# Reshaping a helical minibinder against an SP140-like protein

A tyrosine stands on one helix of the target, the mammalian nuclear body protein SP140-like protein, in a patch of leucines bordered by charged side chains. The starting design, a 91-residue minibinder, laid its first two helices across this patch.

Target sequence: MLPKEQLKCEFLLLKIYCCSISSYFALKPHYSTELSRALKKPIWLNKIRKKLIRKLYSQVMWFVRDMRLIFQNHKEIYKDTKFINLGSQLETTFETNFRKIFAIQTISRNSC

Starting binder sequence: MSAKELIEFILKYIKQAIKGARKLKKLIKKPPDDDEEGKKLKKVLKEIKKLIREIFKRLKELFKEDEDKEFVKEVKEAIEEYLEELEEILN

Co-folded model of the target and the binder:
Amino acid sequence: MLPKEQLKCEFLLLKIYCCSISSYFALKPHYSTELSRALKKPIWLNKIRKKLIRKLYSQVMWFVRDMRLIFQNHKEIYKDTKFINLGSQLETTFETNFRKIFAIQTISRNSC
Amino acid sequence: MSAKELIEFILKYIKQAIKGARKLKKLIKKPPDDDEEGKKLKKVLKEIKKLIREIFKRLKELFKEDEDKEFVKEVKEAIEEYLEELEEILN
Repeated sequence: MLPKEQLKCEFLLLKIYCCSISSYFALKPHYSTELSRALKKPIWLNKIRKKLIRKLYSQVMWFVRDMRLIFQNHKEIYKDTKFINLGSQLETTFETNFRKIFAIQTISRNSC
Repeated sequence: MSAKELIEFILKYIKQAIKGARKLKKLIKKPPDDDEEGKKLKKVLKEIKKLIREIFKRLKELFKEDEDKEFVKEVKEAIEEYLEELEEILN
């Protein structure tokens, strides 16, 4: 990963941590054995932070995949509960800031 | 985004995040010591401090290739100020 990309990922993760609801996603979750088997991979913010700081993500998309997996796992576990709204709020914040920080698309919009 | 634009954007956000952290700390201190939500927020603030320190480390790595010494000095001074403020909030 390029140094500028590494910085952008660290900054994006900081924005997520600064959301008050991030506390529900920061620590390793404890699920029942059956629920753990239904999930592809348990993942949490502090694990992603450790991997990111250690430069274990060779590409931005591997970092993004792990972040999205947090939200996917949350949806699987809480799909029939009101608690799913916290995950949706954090997911929206992540996707919005991902686009903003990485300046995705729409450069040179003189003509259309 | 240019490196300067990204750095300025990051510093502006961290300044705003510190203001928000002060407001949150005031809310936590009013509840008794057994406030479980307050304890979780304190742990998150501690992780934010770790992440801000790593961001500053990355900025210093980028500055090795940047010859604008006045800008680098201003950024380093702002970083030190923000870390002091964040440590005061966490204490």

Every structure and outcome here was inferred from computational prediction, and none was measured. Each design added substitutions to the baseline, the best binder up to that point.

## Design 1

Glutamate 37 went to phenylalanine, leucine 41 to threonine, isoleucine 52 to tryptophan and arginine 58 to alanine. The first two had only grazed the target. Ile52 had touched target Leu14, while Arg58 had lain against target Gln6 and Leu7 and formed a salt bridge with Glu10.

The predicted binding call was a large loss. No reliable pose emerged, but a missing salt bridge and crowding by tryptophan were both plausible causes.

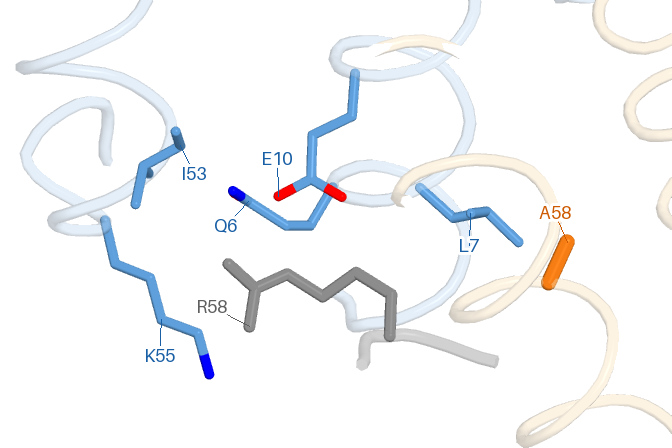
Arginine 58 to alanine, overlaid on the baseline pose near target Gln6, Leu7 and Glu10, with the old side chain gray, the new one orange and target residues blue. Here and below, any dashes link polar atoms that lie close in one sampled model; a bond that most other predictions lack is treated as absent in the text.

## Design 2

Tyrosine 13 went to isoleucine and isoleucine 48 to valine. Tyr13 had covered target Phe11, Leu14, Lys15 and Cys18, and Ile48 had met target Leu14, Tyr17 and Cys18.

Built from the baseline, this variant was predicted to bind far more weakly. Its placement was uncertain, though both smaller side chains may have left gaps around target Leu14.

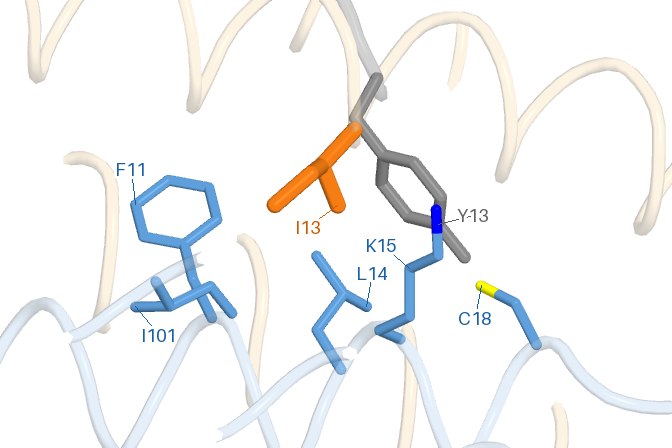
Tyrosine 13 to isoleucine, with target Phe11, Leu14, Lys15 and Cys18.

## Design 3

Tyrosine 13 went to arginine, isoleucine 14 to methionine, arginine 58 to phenylalanine and glutamate 61 to aspartate. Beside the broad contacts of Tyr13 and Arg58, binder Ile14 had only brushed target Leu14, and Glu61 had no lasting partner.

These substitutions hurt predicted binding badly, leaving no dependable pose. Losing the tyrosine ring or the charge opposite target Glu10 could have been responsible.

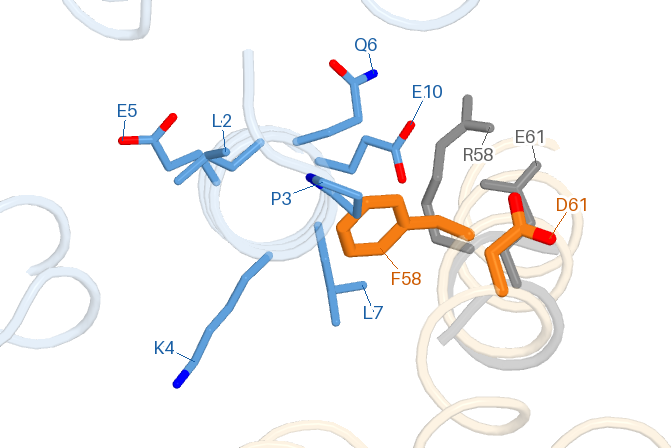
Arginine 58 to phenylalanine and glutamate 61 to aspartate, overlaid on the baseline pose near target Gln6, Leu7 and Glu10.

## Design 4

Serine 2 went to aspartate, valine 44 to phenylalanine, isoleucine 48 to tyrosine and glutamate 54 to leucine. The old residues had respectively grazed target Lys4, touched Ser23, packed around Leu14, and rested on Ile53 near the like-charged Glu10.

The computed call was a steep loss, with no settled pose. Two new rings a helical turn apart may have been too bulky.

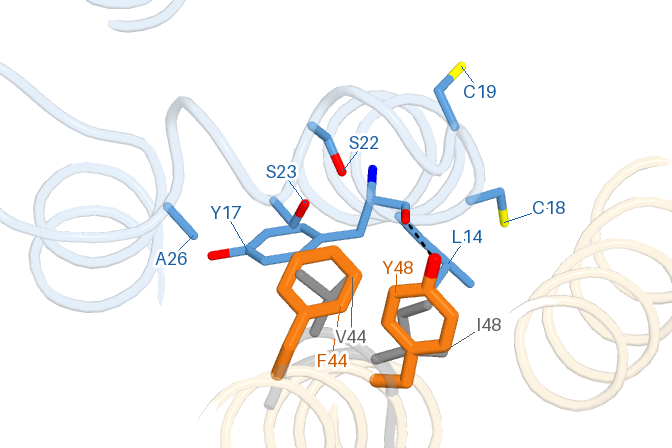
Isoleucine 48 to tyrosine and valine 44 to phenylalanine, with target Leu14, Tyr17, Cys18 and Ser23.

## Design 5

Phenylalanine 9 and leucine 62 each went to alanine. They had rested on target Phe11 and Pro3, respectively.

The variant was modelled as a weaker binder than the baseline. Ala9 hardly reached target Phe11, and Ala62 had no lasting contact, suggesting that useful hydrophobic cover had been lost.

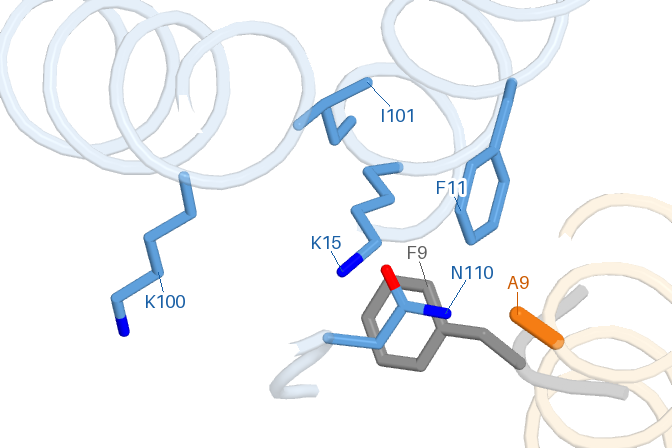
Phenylalanine 9 to alanine, with target Phe11 and Lys15.

## Design 6

Glutamate 37 went to isoleucine, leucine 51 to proline and glutamate 61 to proline. The glutamates had made little or no contact, whereas Leu51 had nestled among target Leu13, Leu14, Tyr17 and Arg49.

This combination severely harmed predicted binding and gave no trustworthy pose. Proline lacks the backbone NH used in helical hydrogen bonds, so the pair probably distorted the binder's second helix.

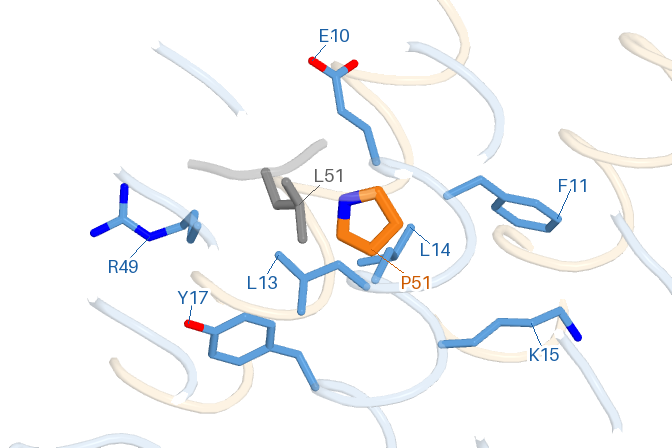
Leucine 51 to proline, overlaid on the baseline pose near target Leu13, Leu14, Tyr17 and Arg49.

## Design 7

Tyrosine 13 went to histidine, glutamate 37 to leucine and glutamate 47 to proline. Tyr13 had spanned target Phe11 to Cys18, and Glu37 had grazed target Tyr24. Glu47 had touched target Tyr17 and Asn46 and paired with Arg49.

The predicted call was a loss. His13 kept target Phe11 and hydrogen-bonded to Lys15, but missed Leu14 and Cys18. Pro47 stayed against target Tyr17 and Arg49 without a salt bridge. The smaller ring or a strained helix could have explained the decline.

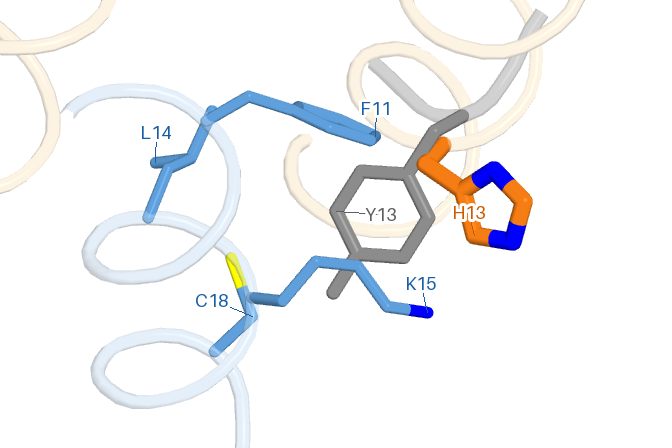
Tyrosine 13 to histidine, with target Phe11, Leu14, Lys15 and Cys18.

## Design 8

Methionine 1 went to phenylalanine, alanine 3 to threonine, phenylalanine 9 to glutamine and isoleucine 48 to phenylalanine. Met1 had made a backbone hydrogen bond to target Lys4, which Ala3 skimmed. Phe9 had met target Phe11, and Ile48 target Leu14, Tyr17 and Cys18.

This variant was expected to bind much more weakly than the baseline. The hydrogen bond vanished, Gln9 scarcely reached target Phe11, and Phe48 lost target Tyr17. Poorer hydrophobic fit was a likely contributor.

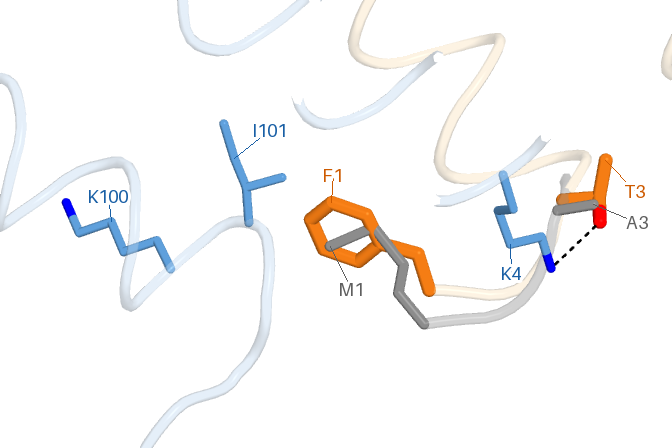
Methionine 1 to phenylalanine and alanine 3 to threonine, with target Lys4, Lys100 and Ile101.

## Design 9

Methionine 1 went to valine, serine 2 to lysine, isoleucine 55 to leucine and arginine 58 to serine. The first two had lain by target Lys4. Ile55 had touched target Glu10 and Leu14, and Arg58 had paired with Glu10.

Predicted binding suffered heavily, and the pose was unresolved. Serine could not replace the salt bridge, though the other substitutions may also have mattered.

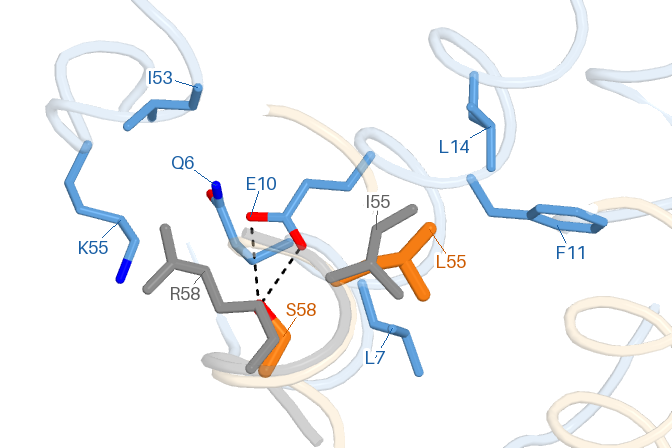
Arginine 58 to serine and isoleucine 55 to leucine, with target Leu7, Glu10 and Leu14.

## Design 10

Leucine 51 went to isoleucine and leucine 62 to glutamine. Leu51 had sat between target Leu14 and Tyr17, and Leu62 against target Pro3.

The computed call was a large loss, without a credible pose. Branching near the backbone may have altered packing at binder position 51, but that effect could not be separated from the glutamine's.

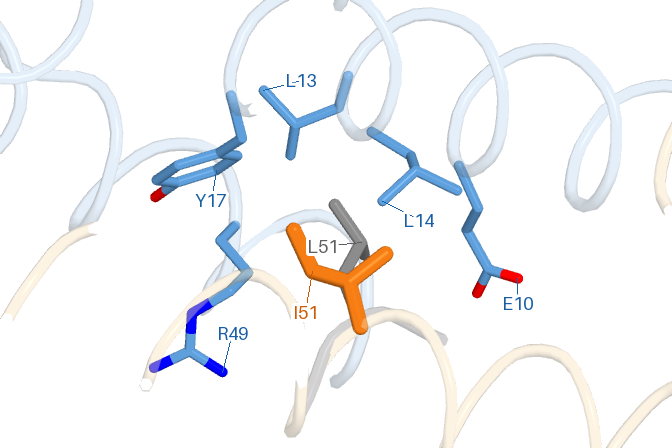
Leucine 51 to isoleucine, with target Leu13, Leu14, Tyr17 and Arg49.

## Design 11

Leucine 51 went to valine and arginine 58 to lysine, changing residues that had faced target Leu14 and Glu10, respectively.

Against the baseline, the variant was predicted to be far weaker, and it could not be placed reliably. Lysine kept the charge but lacked arginine's flat, hydrogen-bonding head, a possible cost alongside valine's shorter reach.

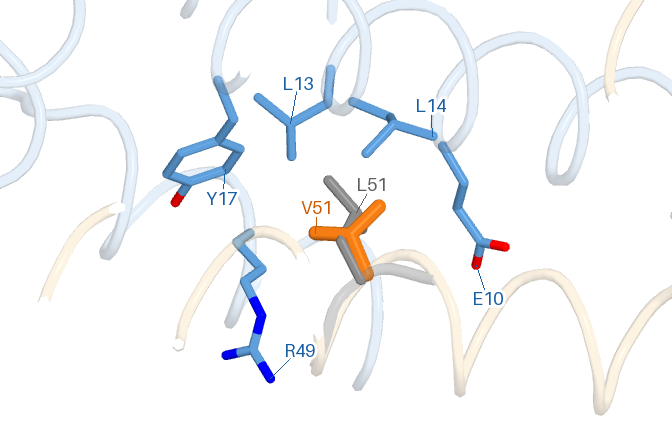
Leucine 51 to valine, with target Leu13, Leu14, Tyr17 and Arg49.

## Design 12

Glycine 20 went to threonine, leucine 62 to histidine and leucine 83 to asparagine. Only Leu62 had held a steady contact, with target Pro3.

Together they helped predicted binding, and this design became the baseline. Thr20 reached target Cys18, while His62 and Asn83 had no lasting partners. Threonine may have extended the interface and steadied the helix, though its share was not isolated.

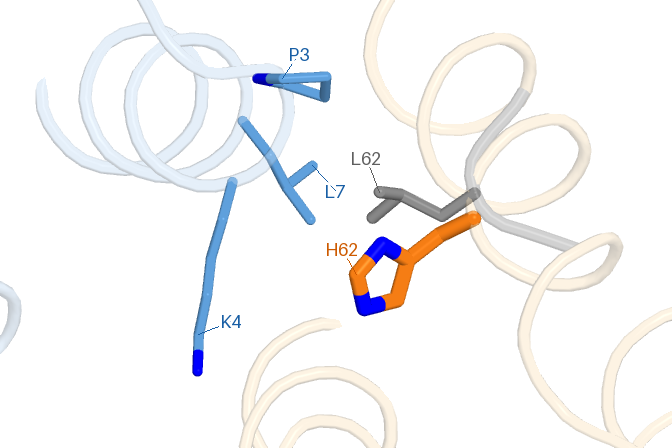
Leucine 62 to histidine, with target Pro3, Lys4 and Leu7.

## Design 13

Glutamate 54 went to aspartate and arginine 58 to valine. Both had touched target Glu10, the glutamate as a like charge and the arginine through a salt bridge.

The predicted call was a heavy loss. Val58 had no steady contact, Asp54 turned up beside target Cys18, and binder Ile48 left target Leu14. The binder had apparently shifted, perhaps for want of its arginine anchor.

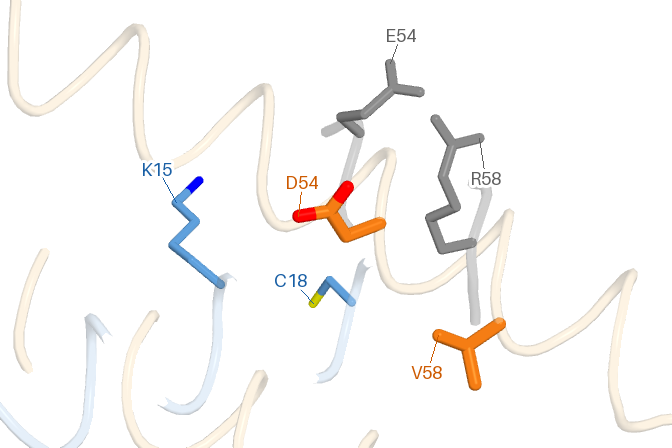
Arginine 58 to valine and glutamate 54 to aspartate, with the old binder overlaid on the new pose near target Lys15 and Cys18.

## Design 14

Lysine 40 went to arginine and glutamate 47 to alanine. Lys40 had skimmed target Ser23 and Leu27, and Glu47 had formed a salt bridge with target Arg49.

This variant was modelled as the stronger binder and replaced the baseline. Arg40 packed against target Ser23 and Leu27, Ala47 still touched target Tyr17 and Arg49, and binder Ala17 reached target Leu14. Closer packing and alanine's preference for helices may have outweighed the lost salt bridge.

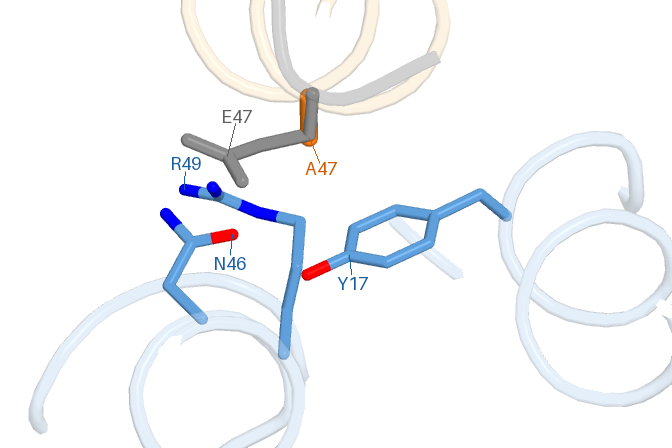
Glutamate 47 to alanine, with target Tyr17, Asn46 and Arg49.

## Design 15

Isoleucine 10 went to methionine, lysine 43 to threonine and leucine 51 to valine. Ile10 had touched target Leu7 and Phe11, Lys43 target Leu27, and Leu51 the target cluster around Leu14.

Predicted binding hardly changed, and the baseline stayed. Met10 kept the same partners, Thr43 added a hydrogen bond to target Asn46, and Val51 lost target Leu13. Valine was tolerated here, which cast suspicion on Lys58 in design 11, although the surrounding sequences differed.

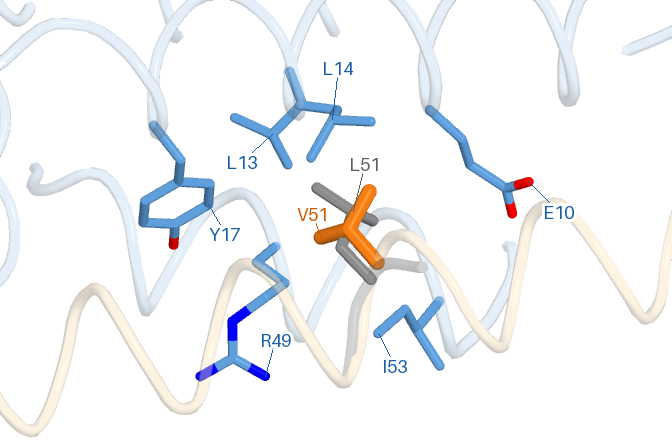
Leucine 51 to valine, with target Glu10, Leu13, Leu14, Tyr17 and Arg49.

## Design 16

Alanine 3 went to threonine, lysine 43 to alanine, lysine 50 to aspartate and leucine 59 to valine. The old residues had respectively grazed target Lys4, touched Leu27, sat near the like-charged Arg49, and packed against Leu7.

The computed call was a gain, and all four were carried into the new baseline. Asp50 formed a salt bridge with target Arg49, while the others kept their partners. Turning repulsion into attraction was the likeliest explanation, though it was not tested alone.

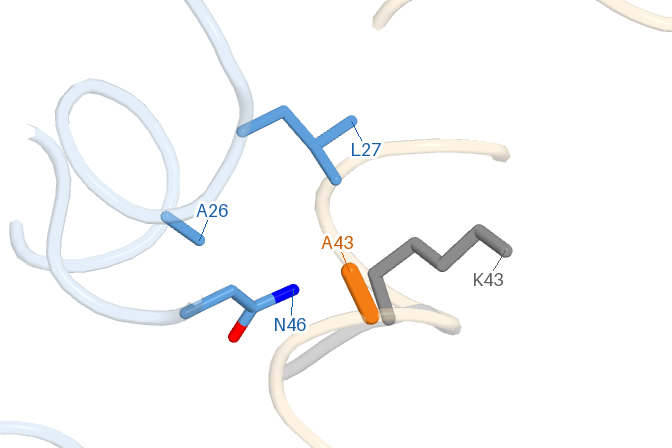
Lysine 43 to alanine, with target Ala26, Leu27 and Asn46.

## Design 17

Methionine 1 went to isoleucine, phenylalanine 9 to valine, alanine 43 to aspartate and isoleucine 48 to alanine. The old residues had respectively met target Lys4, Phe11, Leu27 and the patch around Leu14.

The variant was predicted to be much weaker than the baseline. Ile1 moved to target Ile104 and Gln105, and Asp43 hydrogen-bonded to target Asn46. However, Val9 left target Phe11, Ala48 only skimmed target Leu14 and Tyr17, and binder Tyr13 and Ala17 both lost target Leu14. New peripheral contacts seemingly could not offset a loosened center.

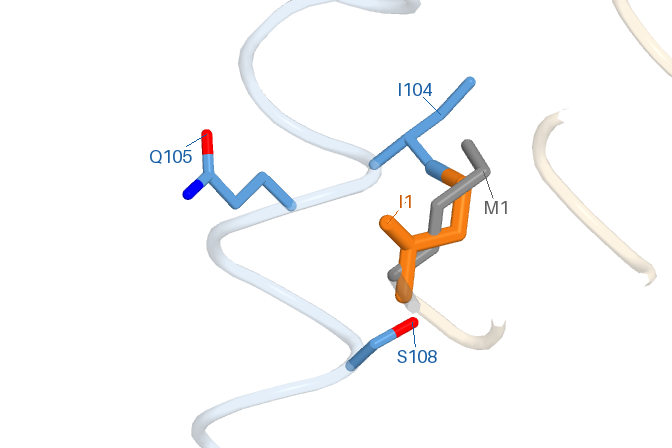
Methionine 1 to isoleucine, with target Ile104, Gln105 and Ser108.

## Design 18

Lysine 39 went to phenylalanine, arginine 40 to glutamate, alanine 47 to leucine and leucine 51 to alanine. Lys39 had grazed target Leu27, and Arg40 had touched target Ser23 and Tyr24. Ala47 and Leu51 had both met target Tyr17 and Arg49.

These substitutions hurt predicted binding, so the baseline stood. Phe39 and Glu40 found no steady partners, Leu47 traded target Arg49 for Asn46, and Ala51 kept only target Leu14 and Tyr17. Binder Asp50 also lost its salt bridge, suggesting that the second helix sat less snugly.

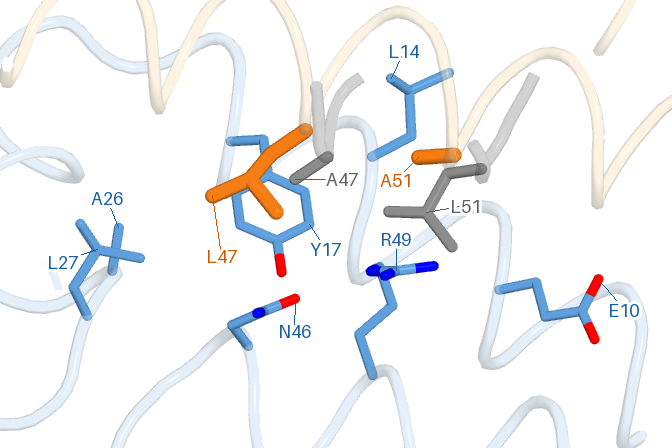
Leucine 51 to alanine and alanine 47 to leucine, with target Leu14, Tyr17, Asn46 and Arg49.

## The resulting binder

Design 16 was the best overall, combining its substitutions with those of designs 12 and 14. Its interface was modelled with confidence, and it was predicted to bind far better than the start.

Final binder sequence: MSTKELIEFILKYIKQAIKTARKLKKLIKKPPDDDEEGKRLKAVLKAIKDLIREIFKRVKEHFKEDEDKEFVKEVKEAIEEYNEELEEILN

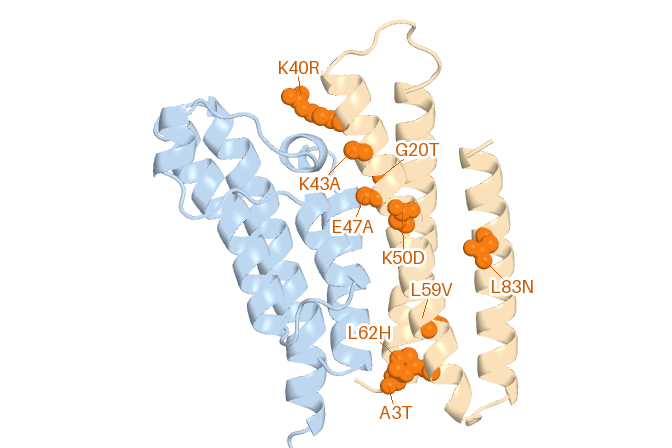
The final complex, with the target pale blue, the binder pale orange and side chains that differ from the start as orange spheres.

## What this target wants

The predictions favored hydrophobic cover over target Leu7, Phe11, Leu14, Tyr17 and Cys18. The binder supplied it through aromatic rings at 9 and 13 and aliphatic side chains at 10, 48, 51, 52 and 55. Every design that replaced Phe9, Tyr13 or Ile48 fared worse, whereas one with methionine at 10 and valine at 51 held level.

Around that center, the predictions favored opposite charges: binder Arg58 facing target Glu10, and binder Asp50 facing target Arg49. Binder Thr20, Arg40 and alanines at 43 and 47 also belonged to improved designs.

The predictions argued against proline in the second helix, resizing binder Ile48, and replacing binder Arg58, even with lysine. Because substitutions always came in groups, each of these preferences remained an inference.